Researcher: Hemolysin XhlA from Enterobacteriaceae presents helices on which greasy side chains lie among charged ones. How does a binder cover the former without stranding the latter away from water?

The target sequence is: MSSRRSQSSYDEYALDSRVARMESDISYIKRDITELKSDIKEVRDDIDKIRTTDFRIMFGALITTALGLAGLMARGFHWF

The starting 91-residue minibinder is: SEAGAYENLGEAAGNAAGVEATTDDPKELIGAHESVLTAEKDFAAATDDPQAKKILQKLAKKEQKVVNLHKIRLKMLEEEKEQEKEKENHN

A model of the two together, with the target as the first chain:
């Protein structure tokens, strides 16, 4: 009589599905990070074209977004 | 007001930089970046300079992506904790 204590096989299928979803999410995250790095450079170039006192705060905000991305890469995705 | 929105964005950005330097907690990081996002949207709504408005809208769009990525990190960490608890309970 086979053991019915193999509840872990259902847990294993659930884990396999969660791992596959995480791998898919990581692939999308890598693409989003690459696009975000390119978009940040584009916004920097846009800000350089504006010659107003608002430049300082817009560059500060852009730097903060870049820090958020860099921090995410160091904390959550450096294991790539 | 525009001046108030300008000052609010500076304060939110400075706070977020400080949070980035002092903690790894995804909930605190999300909160700090959401404050920057809100301040960028408010400033975009308050300014009548169309070039500034367009740039602030682009900044808000990118900050939203950073917020969303941090939320995904939080979700993944929470799922890992739940899976570890399920394994412990089956031991």
């Amino acid at each position: 009589m086979s053991s019915r204590r193999s509840q872990s096989s259902y847990d294993e299928y659930a884990l396999d599905s969660r791992v596959a979803r995480m791998e898919s999410d990581i692939s999308y995250i890598k693409r989003d990070i690459t696009e975000l790095k390119s978009d940040i450079k584009e916004v920097r170039d846009d800000i350089d074209k504006i010659r107003t006192t608002d430049f300082r705060i817009m560059f500060g905000a852009l730097i903060t977004t870049a820090l958020g991305l860099a921090g995410l890469m160091a904390r959550g995705f450096h294991w790539f | 007001s525009e001046a108030g929105a300008y000052e609010n964005l500076g304060e939110a950005a400075g706070n977020a930089a400080g949070v980035e330097a002092t903690t790894d907690d995804p909930k605190e990081l999300i909160g700090a970046h959401e404050s920057v996002l809100t301040a960028e949207k408010d400033f975009a709504a308050a300014t009548d300079d169309p070039q500034a408005k367009k740039i602030l809208q682009k900044l808000a769009k990118k900050e939203q992506k950073v917020v969303n990525l941090h939320k995904i990190r939080l979700k993944m960490l929470e799922e890992e904790k739940e899976q570890e608890k399920e394994k412990e309970n089956h031991n």

Modeller: It begins with its third helix along the target and further contacts from the first two helices and a loop. All structures and outcomes here are computed, not measured. Each mutant is compared with the baseline, the best design so far, and every edit is to the binder.

Researcher: In helix 3, Glu63 hydrogen-bonds to target Thr65, and Gln83 rests against target Leu15. What does Glu63→Gln/Gln83→Lys do?

Modeller: The modelled interface deteriorates, and no reliable arrangement of the complex emerges. Both edits make the helix more positive, but neither can be blamed individually.

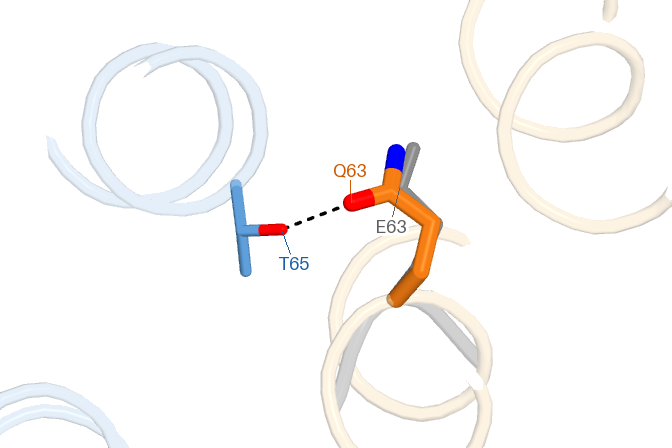
Glu63→Gln beside target Thr65, with the old side chain gray, the new one orange and target residues blue. Each close-up shows one of several predicted models, with close polar atoms joined by dashes; the description keeps to bonds found in a majority of the models.

Researcher: And Ala52→Ser/Lys58→Glu, in the same helix? Ala52 grazes target Ile50, Asp54 and Met58, while Lys58 contacts target Val43 and pairs with Asp46.

Modeller: Predicted affinity is about level, so the baseline stays. Ser52 remains peripheral, and Glu58 loses the salt bridge, suggesting that this pairing contributes little.

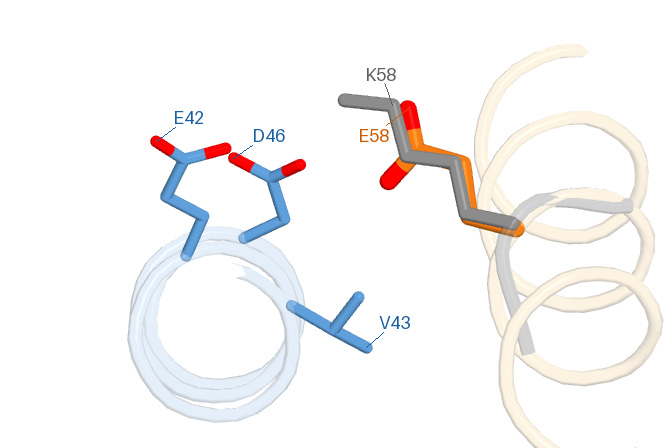
Lys58→Glu near target Glu42, Val43 and Asp46.

Researcher: Glu20 in helix 1 and Thr23 in the following loop both have backbone hydrogen bonds with target Arg75, and Glu20 adds a salt bridge. What about Glu20→Trp/Thr23→Tyr?

Modeller: That is expected to hurt. The binder's placement becomes uncertain, perhaps through the lost charge, the aromatic bulk or both.

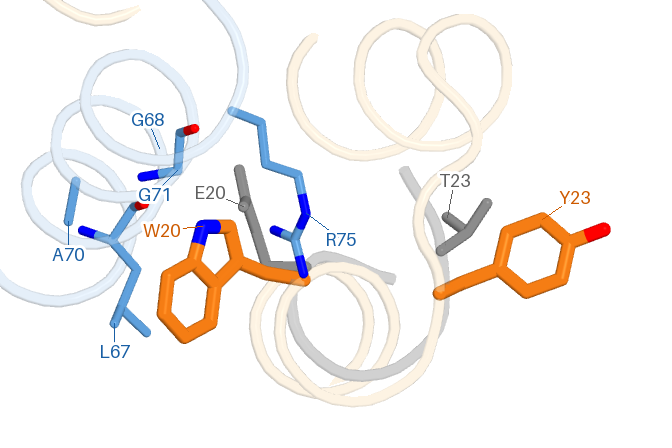
Glu20→Trp/Thr23→Tyr near target Leu67, Gly68, Gly71 and Arg75.

Researcher: Leu59 in helix 3 sits against target Val43, Met58 and Leu62. How does Leu59→Arg fare?

Modeller: It gives a predicted loss, with no dependable binding geometry. Burying a charge among those nonpolar side chains probably costs hydration without supplying a partner.

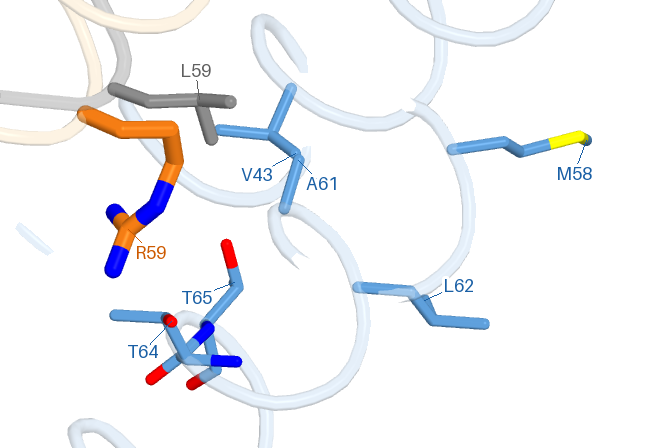
Leu59→Arg among target Val43, Met58 and Leu62.

Researcher: Further along, Lys62 touches target Leu36 and pairs with Asp39, while Glu86 skims target Arg18. What follows from Lys62→Arg/Glu86→Asp?

Modeller: Little change is predicted, and neither edit is kept. Both preserve charge and essentially the same contacts, which likely explains it.

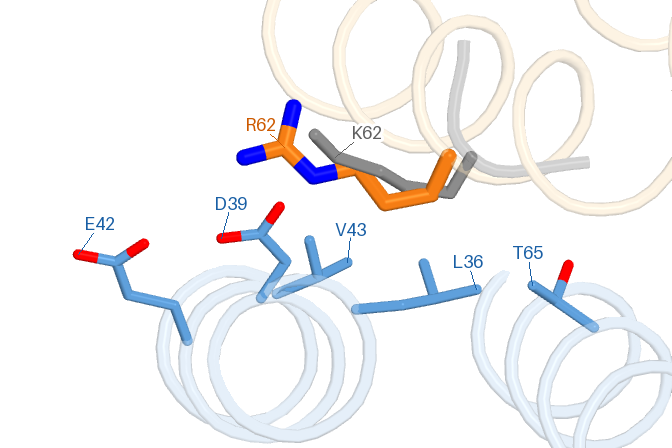
Lys62→Arg beside target Leu36 and Asp39.

Researcher: Leu29 in helix 2 leans on target Arg75, and His70 in helix 3 on target Gly68 and Leu72. What of Leu29→Lys/His70→Tyr?

Modeller: The pair is expected to reduce affinity. There is no trustworthy structure to inspect, so repulsion from Arg75 and crowding by tyrosine are only possibilities.

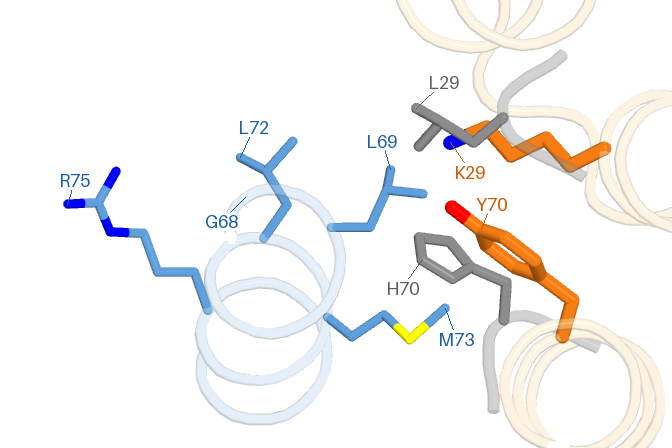
Leu29→Lys/His70→Tyr near target Gly68, Leu72 and Arg75.

Researcher: Tyr6 in helix 1 lies against target Ile57. What happens with Tyr6→Lys?

Modeller: The modelled interface improves, and this becomes the baseline. Lys6 keeps the Ile57 contact and forms a salt bridge with target Asp54, while binder Phe43 gains target Met58. Asp54 also lies near binder Glu2, so the positive charge plausibly eases repulsion between the two acids.

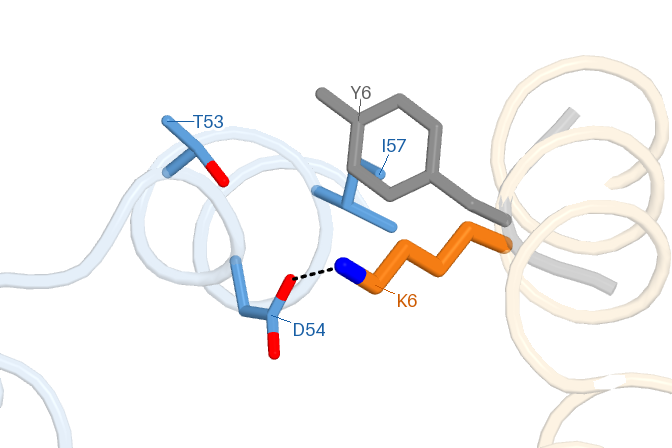
Tyr6→Lys beside target Thr53, Asp54 and Ile57.

Researcher: Glu40 in helix 2 hardly reaches target Ala61 and Thr65. And Glu40→Lys?

Modeller: A predicted loss. Lys40 hydrogen-bonds to Thr65 and the Ala61 backbone, but binder Leu9 leaves Ala61, and binder Ala13 and His33 leave target Thr64. The new bonds seem to come at the expense of the neighbouring fit.

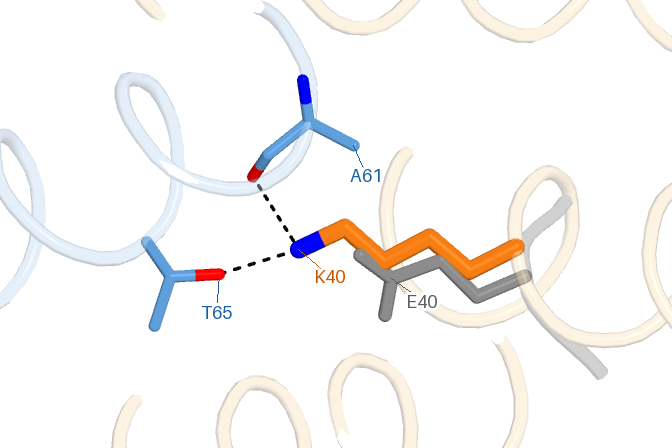
Glu40→Lys facing target Ala61 and Thr65.

Researcher: What about Lys62→Met/Arg73→Ile in helix 3? Lys62 has its contact with target Leu36 and bridge to Asp39, and Arg73 lies against target Leu72 and Arg75.

Modeller: This brings a large predicted gain, and both edits carry forward. Met62 gives up the bridge but contacts target Leu36, Asp39, Ile40, Val43 and Thr65. Ile73 meets target Leu72 and Trp79, and binder Met76 and Glu80 also engage that tryptophan. Broader nonpolar packing and removal of a positive charge beside Arg75 may both contribute, though the credit cannot be divided.

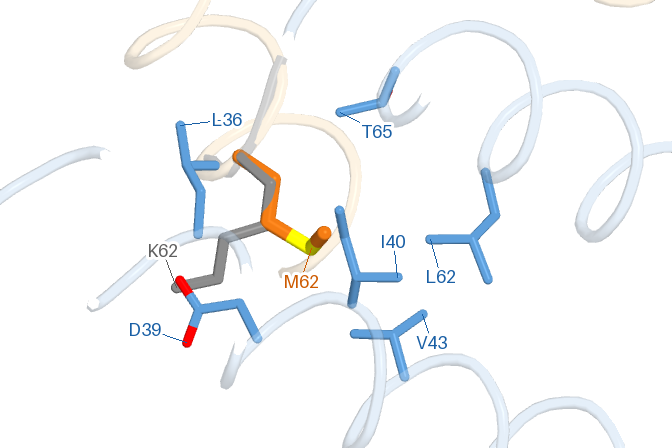
Lys62→Met among target Leu36, Asp39, Ile40, Val43 and Thr65.

Researcher: Leu9 in helix 1 touches target Ile57 and Ala61. What does Leu9→Phe change?

Modeller: Expected affinity hardly moves, so leucine stays. The ring adds target Gly60, but binder Ala13 and His33 lose target Thr64, among other shifts that may cancel out.

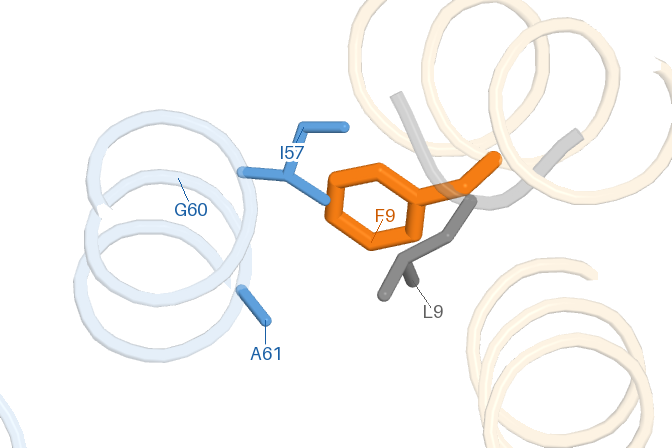
Leu9→Phe beside target Ile57, Gly60 and Ala61.

Researcher: And His70→Met, where the histidine covers target Gly68 and Leu72?

Modeller: The modelled interface deteriorates. Met70 keeps both partners, so the local contacts don't explain it. Binder Asp24 and Leu29 stop packing against target Arg75, hinting that histidine helps position that region.

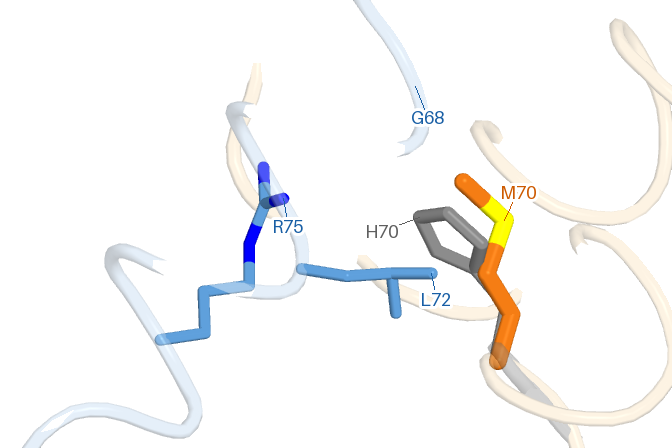
His70→Met near target Gly68, Leu72 and Arg75.

Researcher: Ala52, early in helix 3, only brushes target Asp54 and Met58. How about Ala52→Val?

Modeller: It is predicted to be roughly neutral and isn't retained. Val52 settles against Met58, but binder His70, Ile73 and Met76 lose contacts, possibly offsetting the gains.

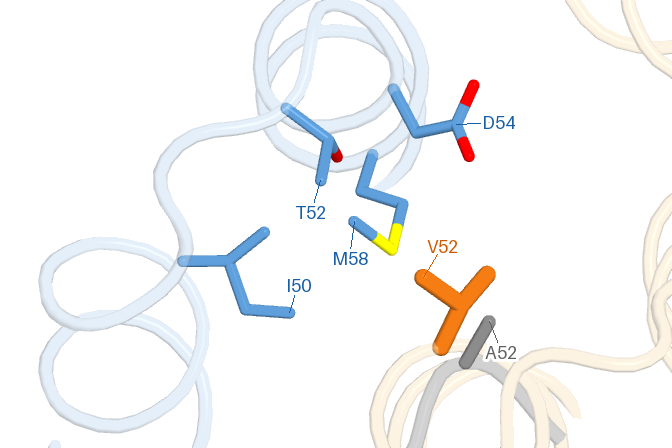
Ala52→Val near target Ile50, Asp54 and Met58.

Researcher: Gln83, late in helix 3, now just grazes target Arg18. What comes of Gln83→Met?

Modeller: It is expected to enhance affinity and joins the baseline. Met83 lies against target Leu15, Arg18 and Met22, while binder Glu80 gains target Met22 and a hydrogen bond to His78. A flexible nonpolar chain probably suits this patch, including the hydrocarbon stem of the arginine.

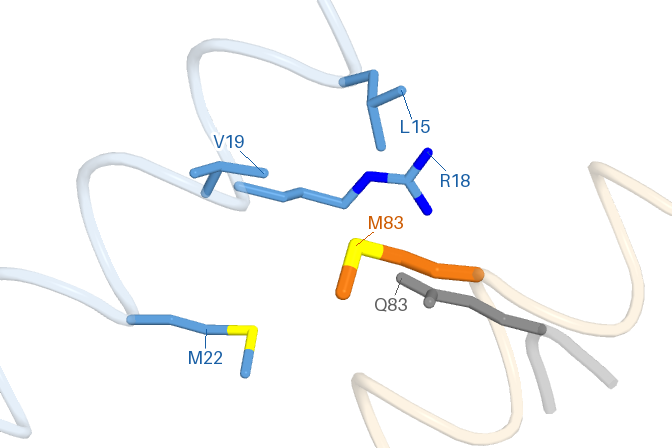
Gln83→Met beside target Leu15, Arg18, Val19 and Met22.

Researcher: With that methionine against target Leu15, Arg18 and Met22, what does Met83→Asp do?

Modeller: The result is a predicted loss. Asp83 scarcely reaches Arg18, and binder Leu69 and Ile73 lose target Leu72. Despite its complementary charge, aspartate appears too short and polar to cover the patch.

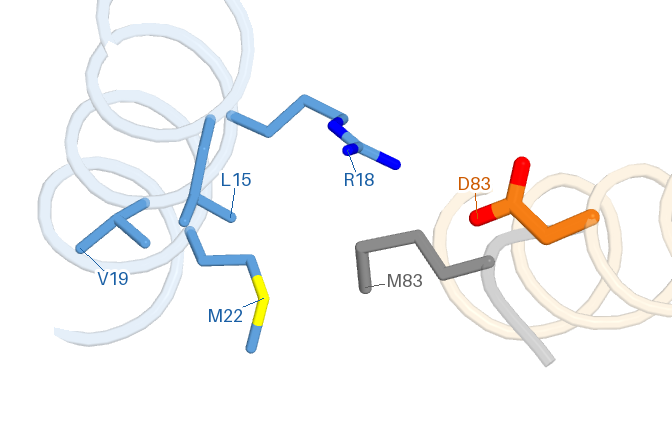
Met83→Asp beside target Leu15, Arg18, Val19 and Met22.

Researcher: Lys65, midway along helix 3, bridges to target Glu35 and Asp39 and touches Leu36. And Lys65→Arg?

Modeller: Predicted binding holds steady, and lysine remains. Arg65 keeps those partners and adds a bridge to target Asp32. Another ion pair may be worth little, since charged groups must shed water to meet.

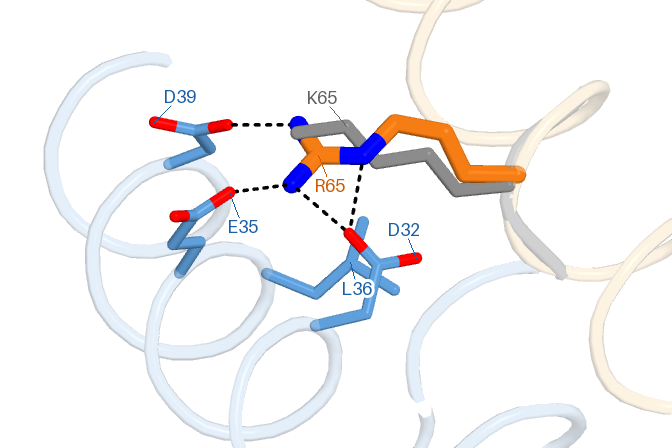
Lys65→Arg near target Asp32, Glu35, Leu36 and Asp39.

Researcher: Met76 in helix 3 nestles among target Met22, Asp25, Ile26 and Trp79. What about Met76→Arg?

Modeller: That edit is expected to hurt. Arg76 retains only Met22, and binder Lys75 loses its bridge to target Asp25. This largely nonpolar site probably accommodates a charge poorly.

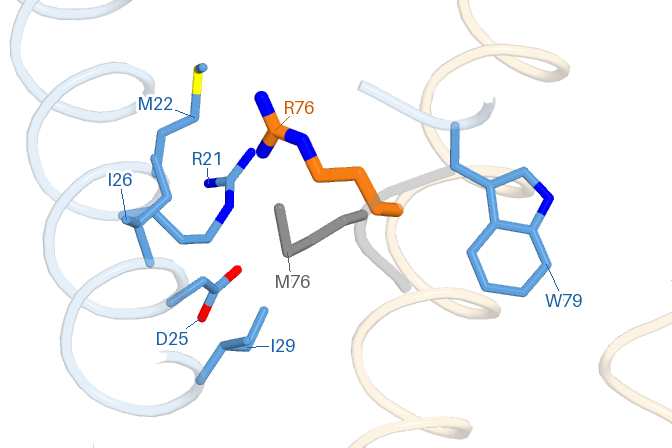
Met76→Arg among target Met22, Asp25, Ile26 and Trp79.

Researcher: Ala13 in helix 1 has a backbone hydrogen bond with target Thr64, and His70 still covers target Gly68 and Leu72. How does Ala13→Ser/His70→Tyr turn out?

Modeller: It is expected to reduce affinity. Ser13 keeps its bond, and Tyr70 hydrogen-bonds to target Arg75 and the Gly68 and Leu72 backbones while reaching Trp79. However, binder Ile73, Met76 and Glu80 lose contacts. The larger ring may displace its neighbours, although serine's effect isn't separated.

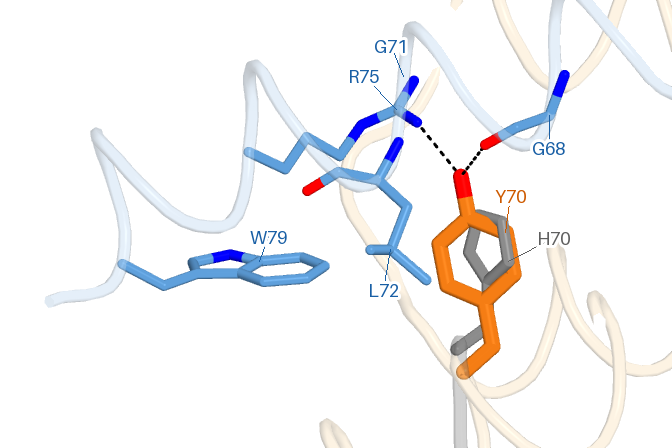
His70→Tyr near target Gly68, Leu72, Arg75 and Trp79.

Researcher: And Glu20→Phe/Glu40→Arg? Glu20 pairs with target Arg75, while Glu40 skims target Ala61 and Thr65.

Modeller: Here the modelled interface deteriorates. Phe20 covers target Thr64, Leu67 and Gly68 but forfeits the salt bridge. Arg40 bonds to the target as Lys40 did, and binder Leu9 and Ala13 again lose contacts. Either edit could be responsible.

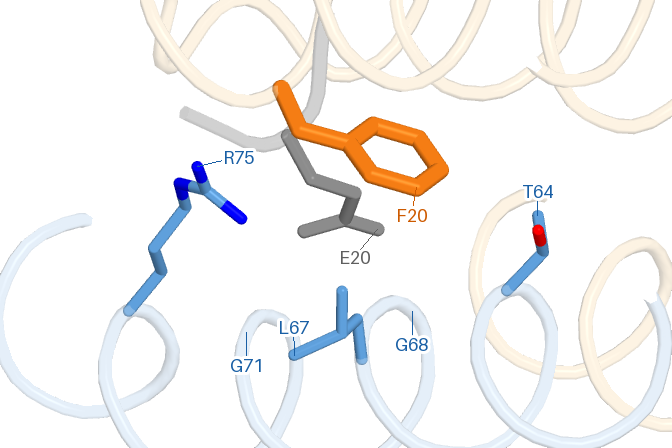
Glu20→Phe near target Thr64, Leu67, Gly68 and Arg75.

Researcher: Which design comes out best overall?

Modeller: The one carrying Tyr6→Lys/Lys62→Met/Arg73→Ile/Gln83→Met, with a confidently modelled interface and a large predicted gain over the start.

Its sequence is: SEAGAKENLGEAAGNAAGVEATTDDPKELIGAHESVLTAEKDFAAATDDPQAKKILQKLAKMEQKVVNLHKIILKMLEEEKEMEKEKENHN

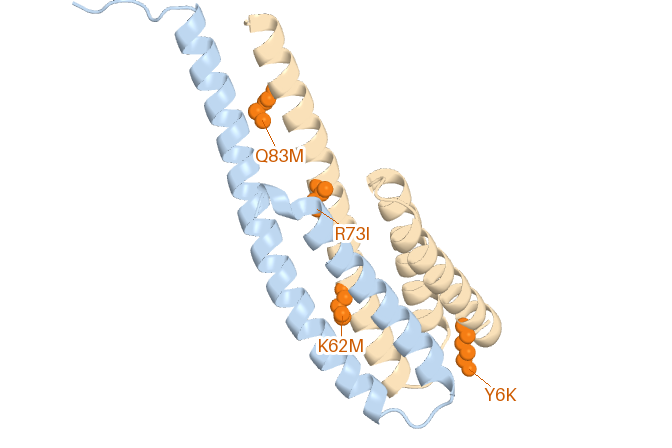
The final complex, with the target pale blue, the binder pale orange and side chains that differ from the start as orange spheres.

Researcher: So what does this target want from a binder?

Modeller: The predictions favor a long nonpolar stripe on binder helix 3. Leu59 and Met62 cover the area around target Val43, Ile73 and Met76 meet target Trp79, and Met83 reaches target Leu15 and Met22. They also favor lysine at binder position 6, beside target Asp54, and keeping histidine at 70, opposite target Gly68. Keeping binder Glu20 beside target Arg75 looks prudent, though it is only ever replaced alongside another edit.

They argue against charges at binder positions 59, 76 and 83, and long basic side chains at 40. Extra hydrogen bonds or salt bridges don't guarantee a predicted gain, especially when the surrounding packing gives way.